Researcher: The target is an NADPH-dependent FMN reductase-like domain-containing protein.

Target sequence: MTPPIHVLGLLGSLRQNSRTELALNRCLEAAQQEGAETSIFDARRSPLPFCDGRDDQSLYPEAVHELRRQVAQTDALVFASPEYIGSYSAAIKNMLDFLGPDHLRGKIAGVIGVAADHSASNTVYHLSNILLRCGCWVVPIHAQIPASEIIFQQPDSASAQKLLSILDALGRDIVVTVHRHHSSKSKA

Starting minibinder: MAFTREELRFVAMQLFYLAGPREFNRALGLNPDLDGYDEDAVVDFLATPEGEEAWVDLRNRIPDRA

Co-folded model of the target and the binder:
Amino acid sequence: MTPPIHVLGLLGSLRQNSRTELALNRCLEAAQQEGAETSIFDARRSPLPFCDGRDDQSLYPEAVHELRRQVAQTDALVFASPEYIGSYSAAIKNMLDFLGPDHLRGKIAGVIGVAADHSASNTVYHLSNILLRCGCWVVPIHAQIPASEIIFQQPDSASAQKLLSILDALGRDIVVTVHRHHSSKSKA
Amino acid sequence: MAFTREELRFVAMQLFYLAGPREFNRALGLNPDLDGYDEDAVVDFLATPEGEEAWVDLRNRIPDRA
Repeated sequence: MTPPIHVLGLLGSLRQNSRTELALNRCLEAAQQEGAETSIFDARRSPLPFCDGRDDQSLYPEAVHELRRQVAQTDALVFASPEYIGSYSAAIKNMLDFLGPDHLRGKIAGVIGVAADHSASNTVYHLSNILLRCGCWVVPIHAQIPASEIIFQQPDSASAQKLLSILDALGRDIVVTVHRHHSSKSKA
Repeated sequence: MAFTREELRFVAMQLFYLAGPREFNRALGLNPDLDGYDEDAVVDFLATPEGEEAWVDLRNRIPDRA
């Protein structure tokens, strides 16, 4: 009996009550409904230093080792970032600087970009390319959440339901992708 | 699930990078000795049922550790 699939959310917003966190939670709820266990790495609780490129990585503070341990234990990740100044946040990039291919190769990944009143397409495309460079399979559902306020102010509206359905589809497809990958390996 | 052209463009790019040119082209019925591909033609193919079967099968064969 294999343990349930685990999906780790990486939260790229340090703001309290961020729309990014709400979008990430919605995606992870959909993964849970598909049978996954989920968790979130939250740099507000476990602050990371800037990556300084040191040779002796055993000297990194515990938050870095905790991040890497959680990544090692997960089947898939969801990277959620607000769009700041036309791209992803410094917070999500700093997590990536401690991970890279050494920690991410072979993982299934999803990406969520969040903006208030415009497309978050740059964030999604930029993060997806970084993750590909790290050797991830990036689920190709481009979860660009351009009007994040509408999801939470008018959740019953057709526009909000459409955006929520994208987040739901991403969470489901991540889990389905992990399952299909595991099934093809067990038959080999 | 129906994917947009931009999503399929990224699928192609991922498969090319992760599987490498030879296996990418072979799996899609192209000359495996090519070191590139026609992006629009490949995206058009990936949008078909036959193309979707091919890229899903190729994705599933990519090793999960390198």

Modeller: Every structure and binding outcome here comes from prediction, not measurement.

Researcher: Binder Asn60, in helix 4, hydrogen-bonds through its backbone to the target's Ser184. Does Asn60→Leu hurt or help binding?

Modeller: Neither, by prediction, so the starting design remains the incumbent, the best so far. Leucine keeps that bond and rests against target Arg180, while binder Arg59 loses contact with target Thr177. A backbone bond needs no particular side chain, which may explain the tolerance.

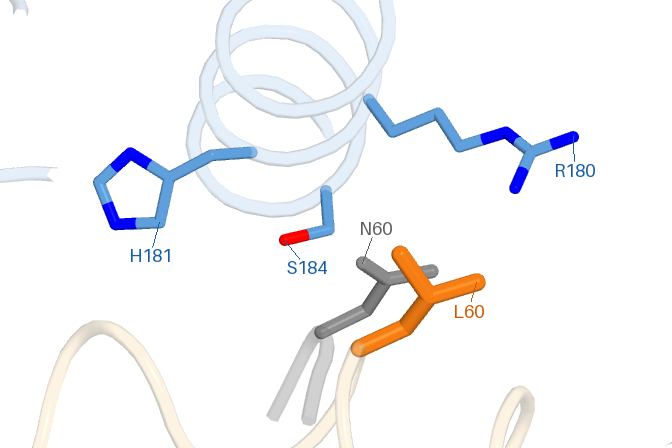
Asn60→Leu, with the old side chain gray, the new one orange, and target Arg180, His181 and Ser184 blue. Only one of the repeated predictions is pictured each time, with dashes for its possible hydrogen bonds; the text goes by what most predictions agree on, which may be fewer bonds.

Researcher: Binder Val11, in helix 1, touches target Pro140. Is Val11→Leu good or bad for binding?

Modeller: Neither good nor bad in the prediction, and valine stays. Leucine reaches target Trp137 as well as Pro140, and binder Leu18 also meets Trp137, though binder Arg59 leaves target Thr177. This hydrophobic spot seems to accept a slightly larger aliphatic group without rewarding it.

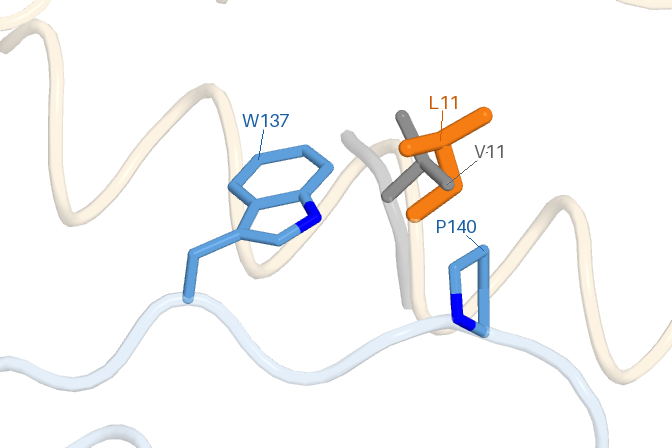
Val11→Leu beside target Trp137 and Pro140.

Researcher: Phe3, in the binder's opening loop, also lies against target Pro140. How would you classify Phe3→Tyr?

Modeller: As affinity-enhancing in the model, and it becomes the incumbent. Tyrosine keeps Pro140, adds target Ile141 and hydrogen-bonds to target Asp173. Nearby, binder Phe10 gains target Pro140 and His142, while binder Glu7 loses His142, backbone hydrogen bond included. The likely benefit is the hydroxyl, which gives the carboxylate a partner while the ring still covers the proline.

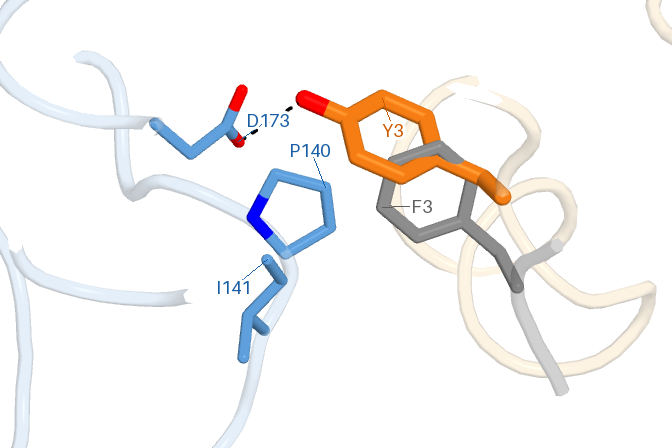
Phe3→Tyr with target Pro140, Ile141 and Asp173.

Researcher: In binder helix 1, Glu7 touches target Pro140, and Phe10 touches target Ser128, Val138, Pro140 and His142. Are Glu7→Gln and Phe10→Leu favourable together?

Modeller: Yes, they are predicted to be favourable, and both carry forward. Gln7 stays on Pro140, and Leu10 keeps just Pro140 and His142. Removing a charge beside a nonpolar surface might help, or leucine might fit more comfortably, but neither change can be credited alone.

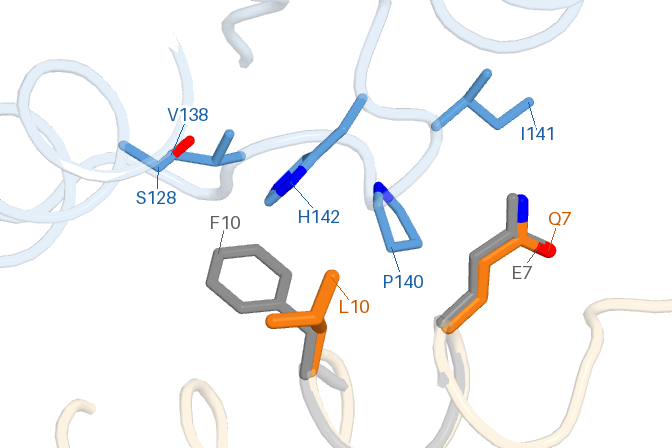
Glu7→Gln and Phe10→Leu with target Ser128, Val138, Pro140 and His142.

Researcher: Further along that helix, Tyr17 leans on target Leu132 and Arg133. Would Tyr17→Trp be worth keeping?

Modeller: No, predicted binding declines with it. Tryptophan has the same partners, so the local contacts don't explain the drop. Binder Trp55 does lose target Trp137, perhaps because the larger ring shifts how the binder sits.

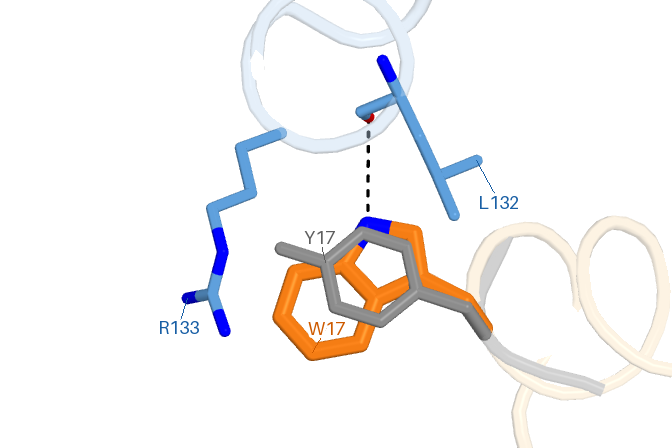
Tyr17→Trp next to target Leu132 and Arg133.

Researcher: Binder Leu18, in helix 1, contacts target Leu132 and Gly135, while binder Arg65, in helix 4, grazes target Asp102. Do Leu18→Tyr and Arg65→Gln hurt or help?

Modeller: They hurt modelled binding, so neither is kept. Tyr18 holds on to leucine's partners and hydrogen-bonds to the target backbone at Leu132 and Cys136, and Gln65 meets target Gly106. However, binder Tyr17 loses target Arg133, and binder Trp55 loses target Trp137. The new bonds may not repay the disturbed packing, though the effects of the two changes can't be separated.

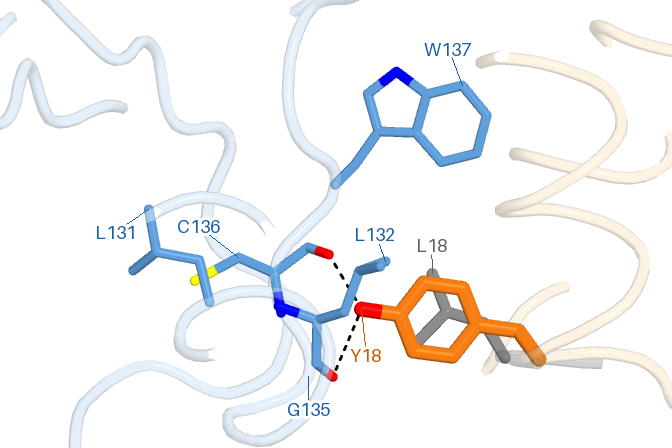
Leu18→Tyr among target Leu132, Gly135 and Cys136.

Researcher: Binder Gln7 rests on target Pro140. Good or bad for binding: Gln7→Lys?

Modeller: Bad, according to the prediction. Lysine keeps Pro140 and adds target Ile141, but finds no salt bridge. Holding an unpaired charge beside those nonpolar residues probably costs more than the extra contact returns.

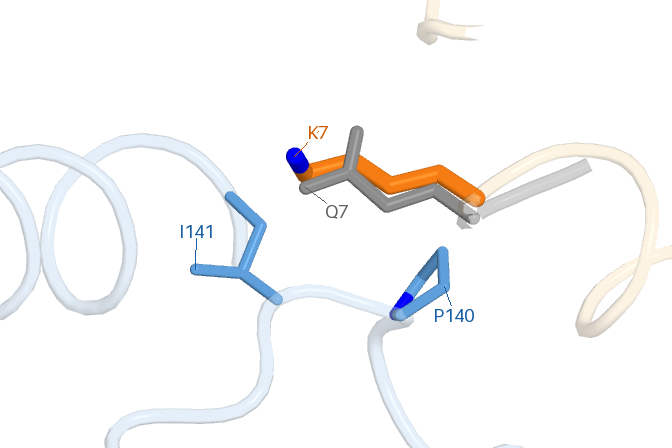
Gln7→Lys beside target Pro140 and Ile141.

Researcher: In binder helix 1, Leu15 sits against target Trp137, and Tyr17 against target Leu132 and Arg133. Classify the variant with Leu15→Arg and Tyr17→Arg.

Modeller: Strongly affinity-reducing, as computed, and the incumbent stands. No reliable bound arrangement emerges, so there are no new contacts to describe. Plausibly the charges suit this largely hydrophobic patch poorly, and Arg17 could also repel target Arg133. Either change, or both, could be responsible.

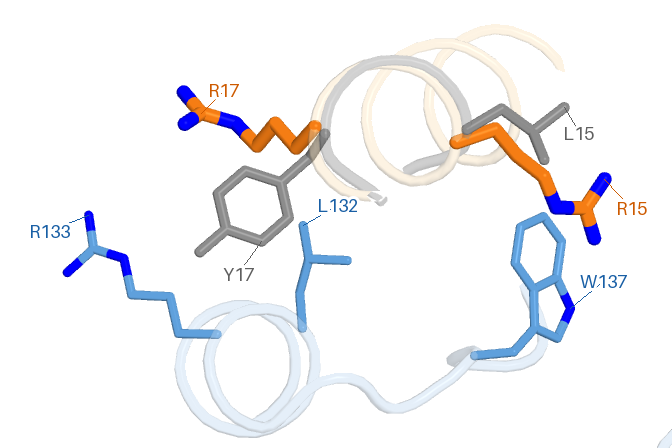
Leu15→Arg and Tyr17→Arg laid onto the incumbent's pose, with target Leu132, Arg133 and Trp137.

Researcher: The incumbent's Val11 touches both Trp137 and Pro140 of the target. Is Val11→Arg a favourable change?

Modeller: No, it is predicted to be highly unfavourable, and the binder's placement becomes uncertain. Leucine is tolerated here, so a little extra size seems acceptable. Arginine is much longer and charged, and would probably have to shed water against these two rings with little compensation.

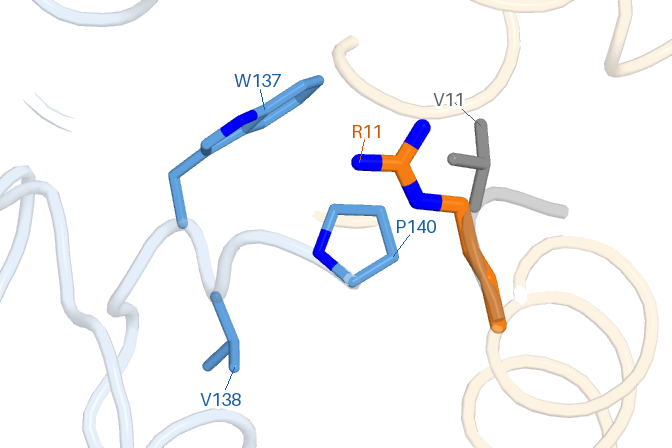
Val11→Arg with target Trp137, Val138 and Pro140.

Researcher: Binder Tyr3 covers target Pro140 and hydrogen-bonds to target Asp173. If Tyr3→Phe were adopted, would it be worth keeping?

Modeller: No, binding is expected to decline. Phenylalanine touches target Pro140 and Ile141 but cannot make the Asp173 bond, and a salt bridge from binder Glu52 to target Arg180 also disappears. The side chains differ only by a hydroxyl, which supports the idea that this group matters.

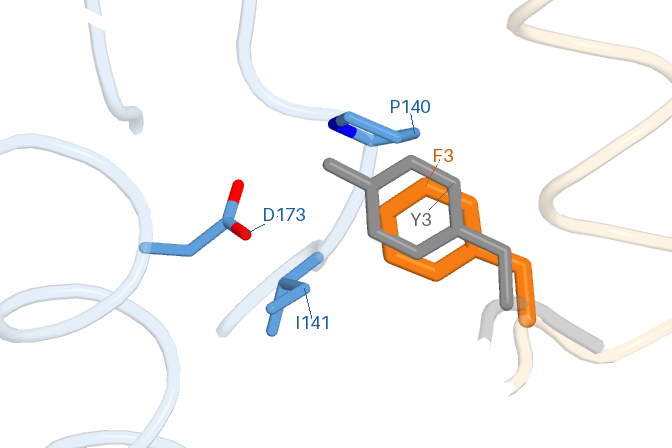
Tyr3→Phe near target Pro140, Ile141 and Asp173.

Researcher: Returning to binder Gln7, on target Pro140, does Gln7→Tyr hurt or help?

Modeller: It hurts predicted binding badly, leaving no dependable picture of the complex. A rigid ring may crowd the space around Pro140, which binder Tyr3, Leu10 and Val11 already share. Glutamine, flexible and uncharged, stays.

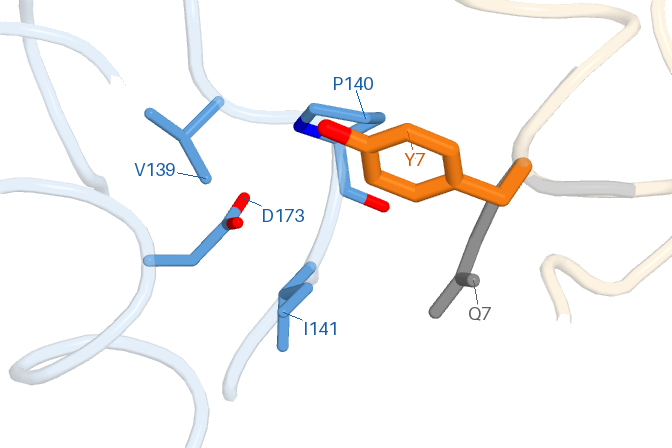
Gln7→Tyr laid onto the incumbent's pose, with target Val139, Pro140, Ile141 and Asp173.

Researcher: Binder Leu10 touches target Pro140 and His142, and binder Asp64, in helix 4, forms a salt bridge with target Lys185. Are Leu10→Val and Asp64→Glu good or bad?

Modeller: Neither, in the model, so the incumbent is unchanged. Val10 keeps only Pro140, and Glu64 has no lasting partner. Binder Asn60 gains a hydrogen bond to the backbone of target Arg180, while binder Trp55 leaves target Trp137. The lost contacts may be minor, or the new bond may offset them.

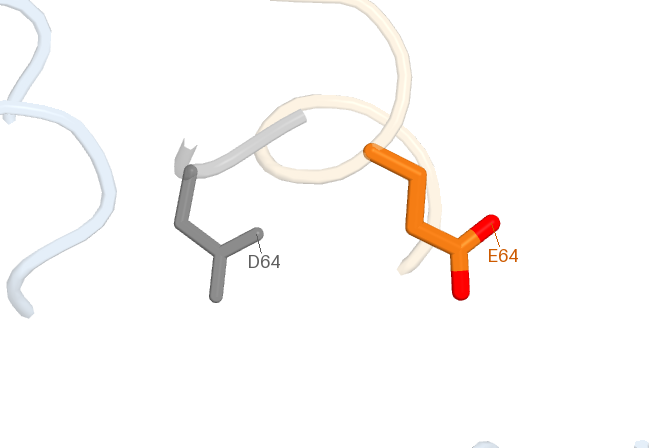
Asp64→Glu, with the incumbent laid onto the variant's pose and no target residue close enough to draw.

Researcher: Binder Leu15 lies against target Trp137. Is Leu15→Phe affinity-enhancing, affinity-reducing or neutral?

Modeller: Affinity-reducing, by a large predicted margin. Phenylalanine only brushes Trp137. Two aromatic rings pack well only when the geometry allows, and this site appears to fit leucine's branched shape much better than a flat ring.

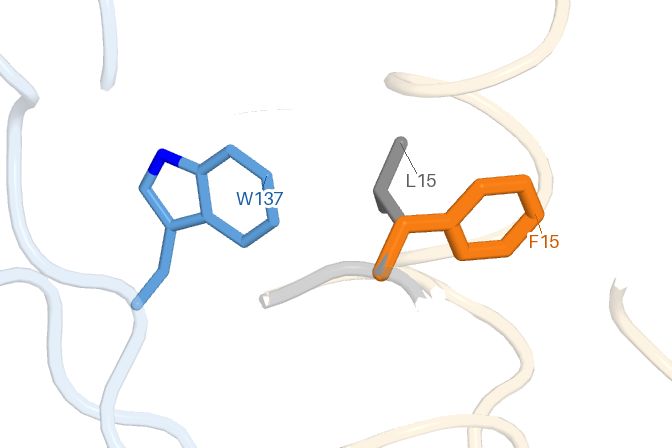
Leu15→Phe beside target Trp137.

Researcher: Binder Leu18 covers target Leu132 and Gly135. Could you say whether Leu18→Arg is favourable?

Modeller: It is computed to be unfavourable. Arginine merely skims target Leu132, Cys136 and Trp137, and binder Tyr17, Trp55 and Asp64 lose their links to target Arg133, Trp137 and Lys185, respectively. Taken with the tyrosine variant, this suggests that a compact nonpolar side chain lies best against the leucine and glycine.

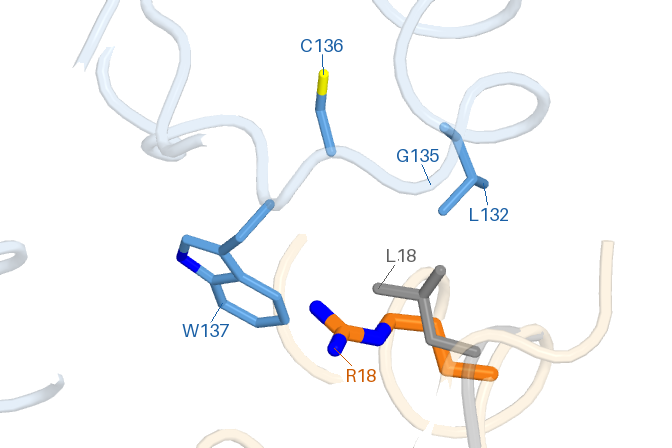
Leu18→Arg with target Leu132, Gly135, Cys136 and Trp137.

Researcher: Binder Gln14, in helix 1, nestles against target Leu132, Trp137 and Val138, and hydrogen-bonds to the Val138 backbone. Would Gln14→Leu be worth keeping?

Modeller: No, predicted binding falls sharply, and the binder cannot be placed with confidence. The surrounding side chains are hydrophobic, but the target's backbone is polar and benefits from a partner when covered. Glutamine's amide probably supplies that and helps position the helix, a bond leucine cannot offer.

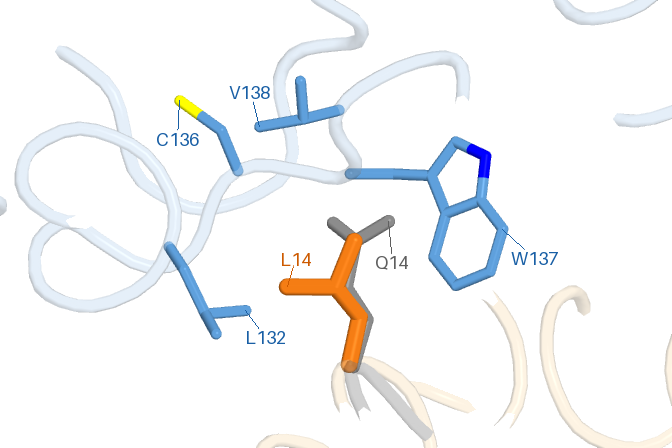
Gln14→Leu laid onto the incumbent's pose, with target Leu132, Trp137 and Val138.

Researcher: In the binder's opening loop, Met1 just reaches target Arg172, and Tyr3 engages target Pro140 and Asp173. Do Met1→Val and Tyr3→Leu hurt or help?

Modeller: They hurt greatly in the prediction. Val1 has no stable contact, and Leu3 keeps only Pro140. Binder Leu10 comes away from target Pro140 and His142, and binder Glu52 loses its salt bridge, although binder Gln7 and Asn60 gain hydrogen bonds. Losing both ring and hydroxyl at position 3 is a plausible cause, but the change at position 1 may contribute.

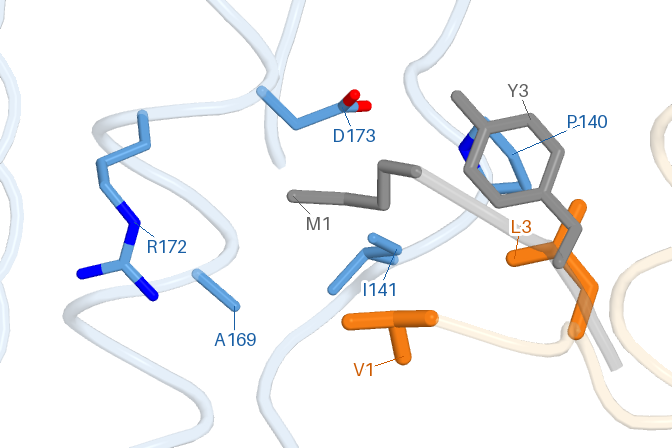
Met1→Val and Tyr3→Leu with target Pro140, Arg172 and Asp173.

Researcher: Binder Pro63, in helix 4, makes no consistent contact with the target. Is Pro63→Leu good or bad for binding?

Modeller: Good, with a large predicted gain, and it becomes the incumbent. Leucine settles against target Gly106, Ile108 and His181. Binder Asn60 also gains His181, while binder Asp64 gives up its salt bridge to target Lys185. Leucine likely covers hydrophobic surface that proline leaves unused, and restoring a backbone NH may also steady the helix.

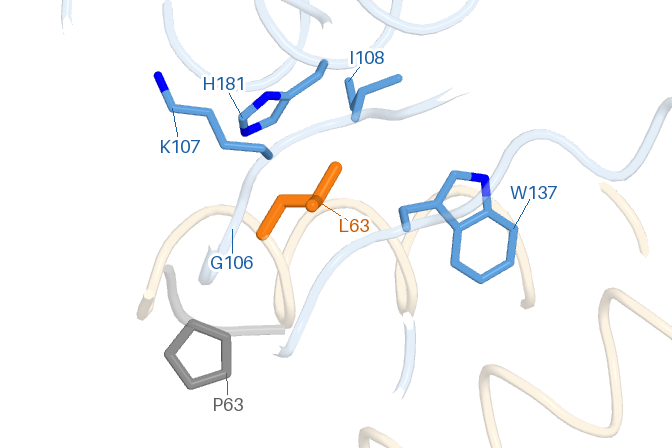
Pro63→Leu, with the previous binder laid onto the new pose, near target Gly106, Ile108 and His181.

Researcher: Which design is best overall?

Modeller: The one carrying Phe3→Tyr, Glu7→Gln, Phe10→Leu and Pro63→Leu. It is predicted to bind far better than the start, and its interface is modelled with confidence.

Final sequence: MAYTREQLRLVAMQLFYLAGPREFNRALGLNPDLDGYDEDAVVDFLATPEGEEAWVDLRNRILDRA

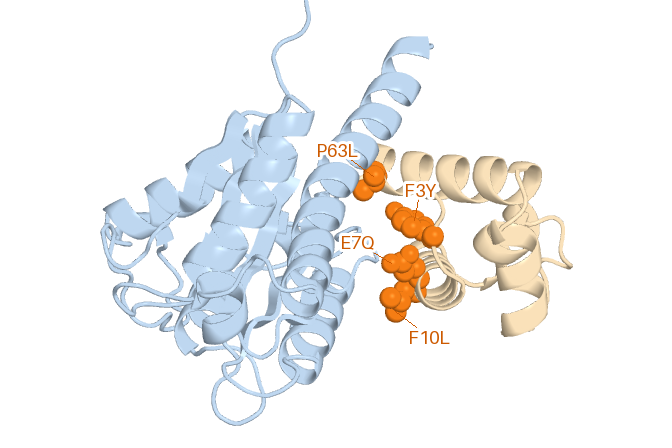
The whole final complex, with the target pale blue, the binder pale orange and the side chains that differ from the start as orange spheres.

Researcher: What does this target want from a binder?

Modeller: The predictions favour a closely fitting helix 1 along the target's Leu132, Trp137, Val138 and Pro140. On the binder, that means valine or leucine at 11, leucine at 15 and 18, and tyrosine at 17, around a Gln14 that bonds to the target backbone. Glutamine at 7 does well alongside leucine at 10, where valine also seems tolerable. Beyond that helix, they favour tyrosine at 3, its hydroxyl reaching target Asp173, and leucine at 63, against target Ile108 and His181.

They argue against positive charges facing the hydrophobic patch, against aromatic rings at 7 and 15 or a larger one at 17, and against removing the hydrogen-bonding groups at 3 and 14. Added contacts do not reliably improve predicted binding, so each side chain should be judged by how its shape and polarity suit the site.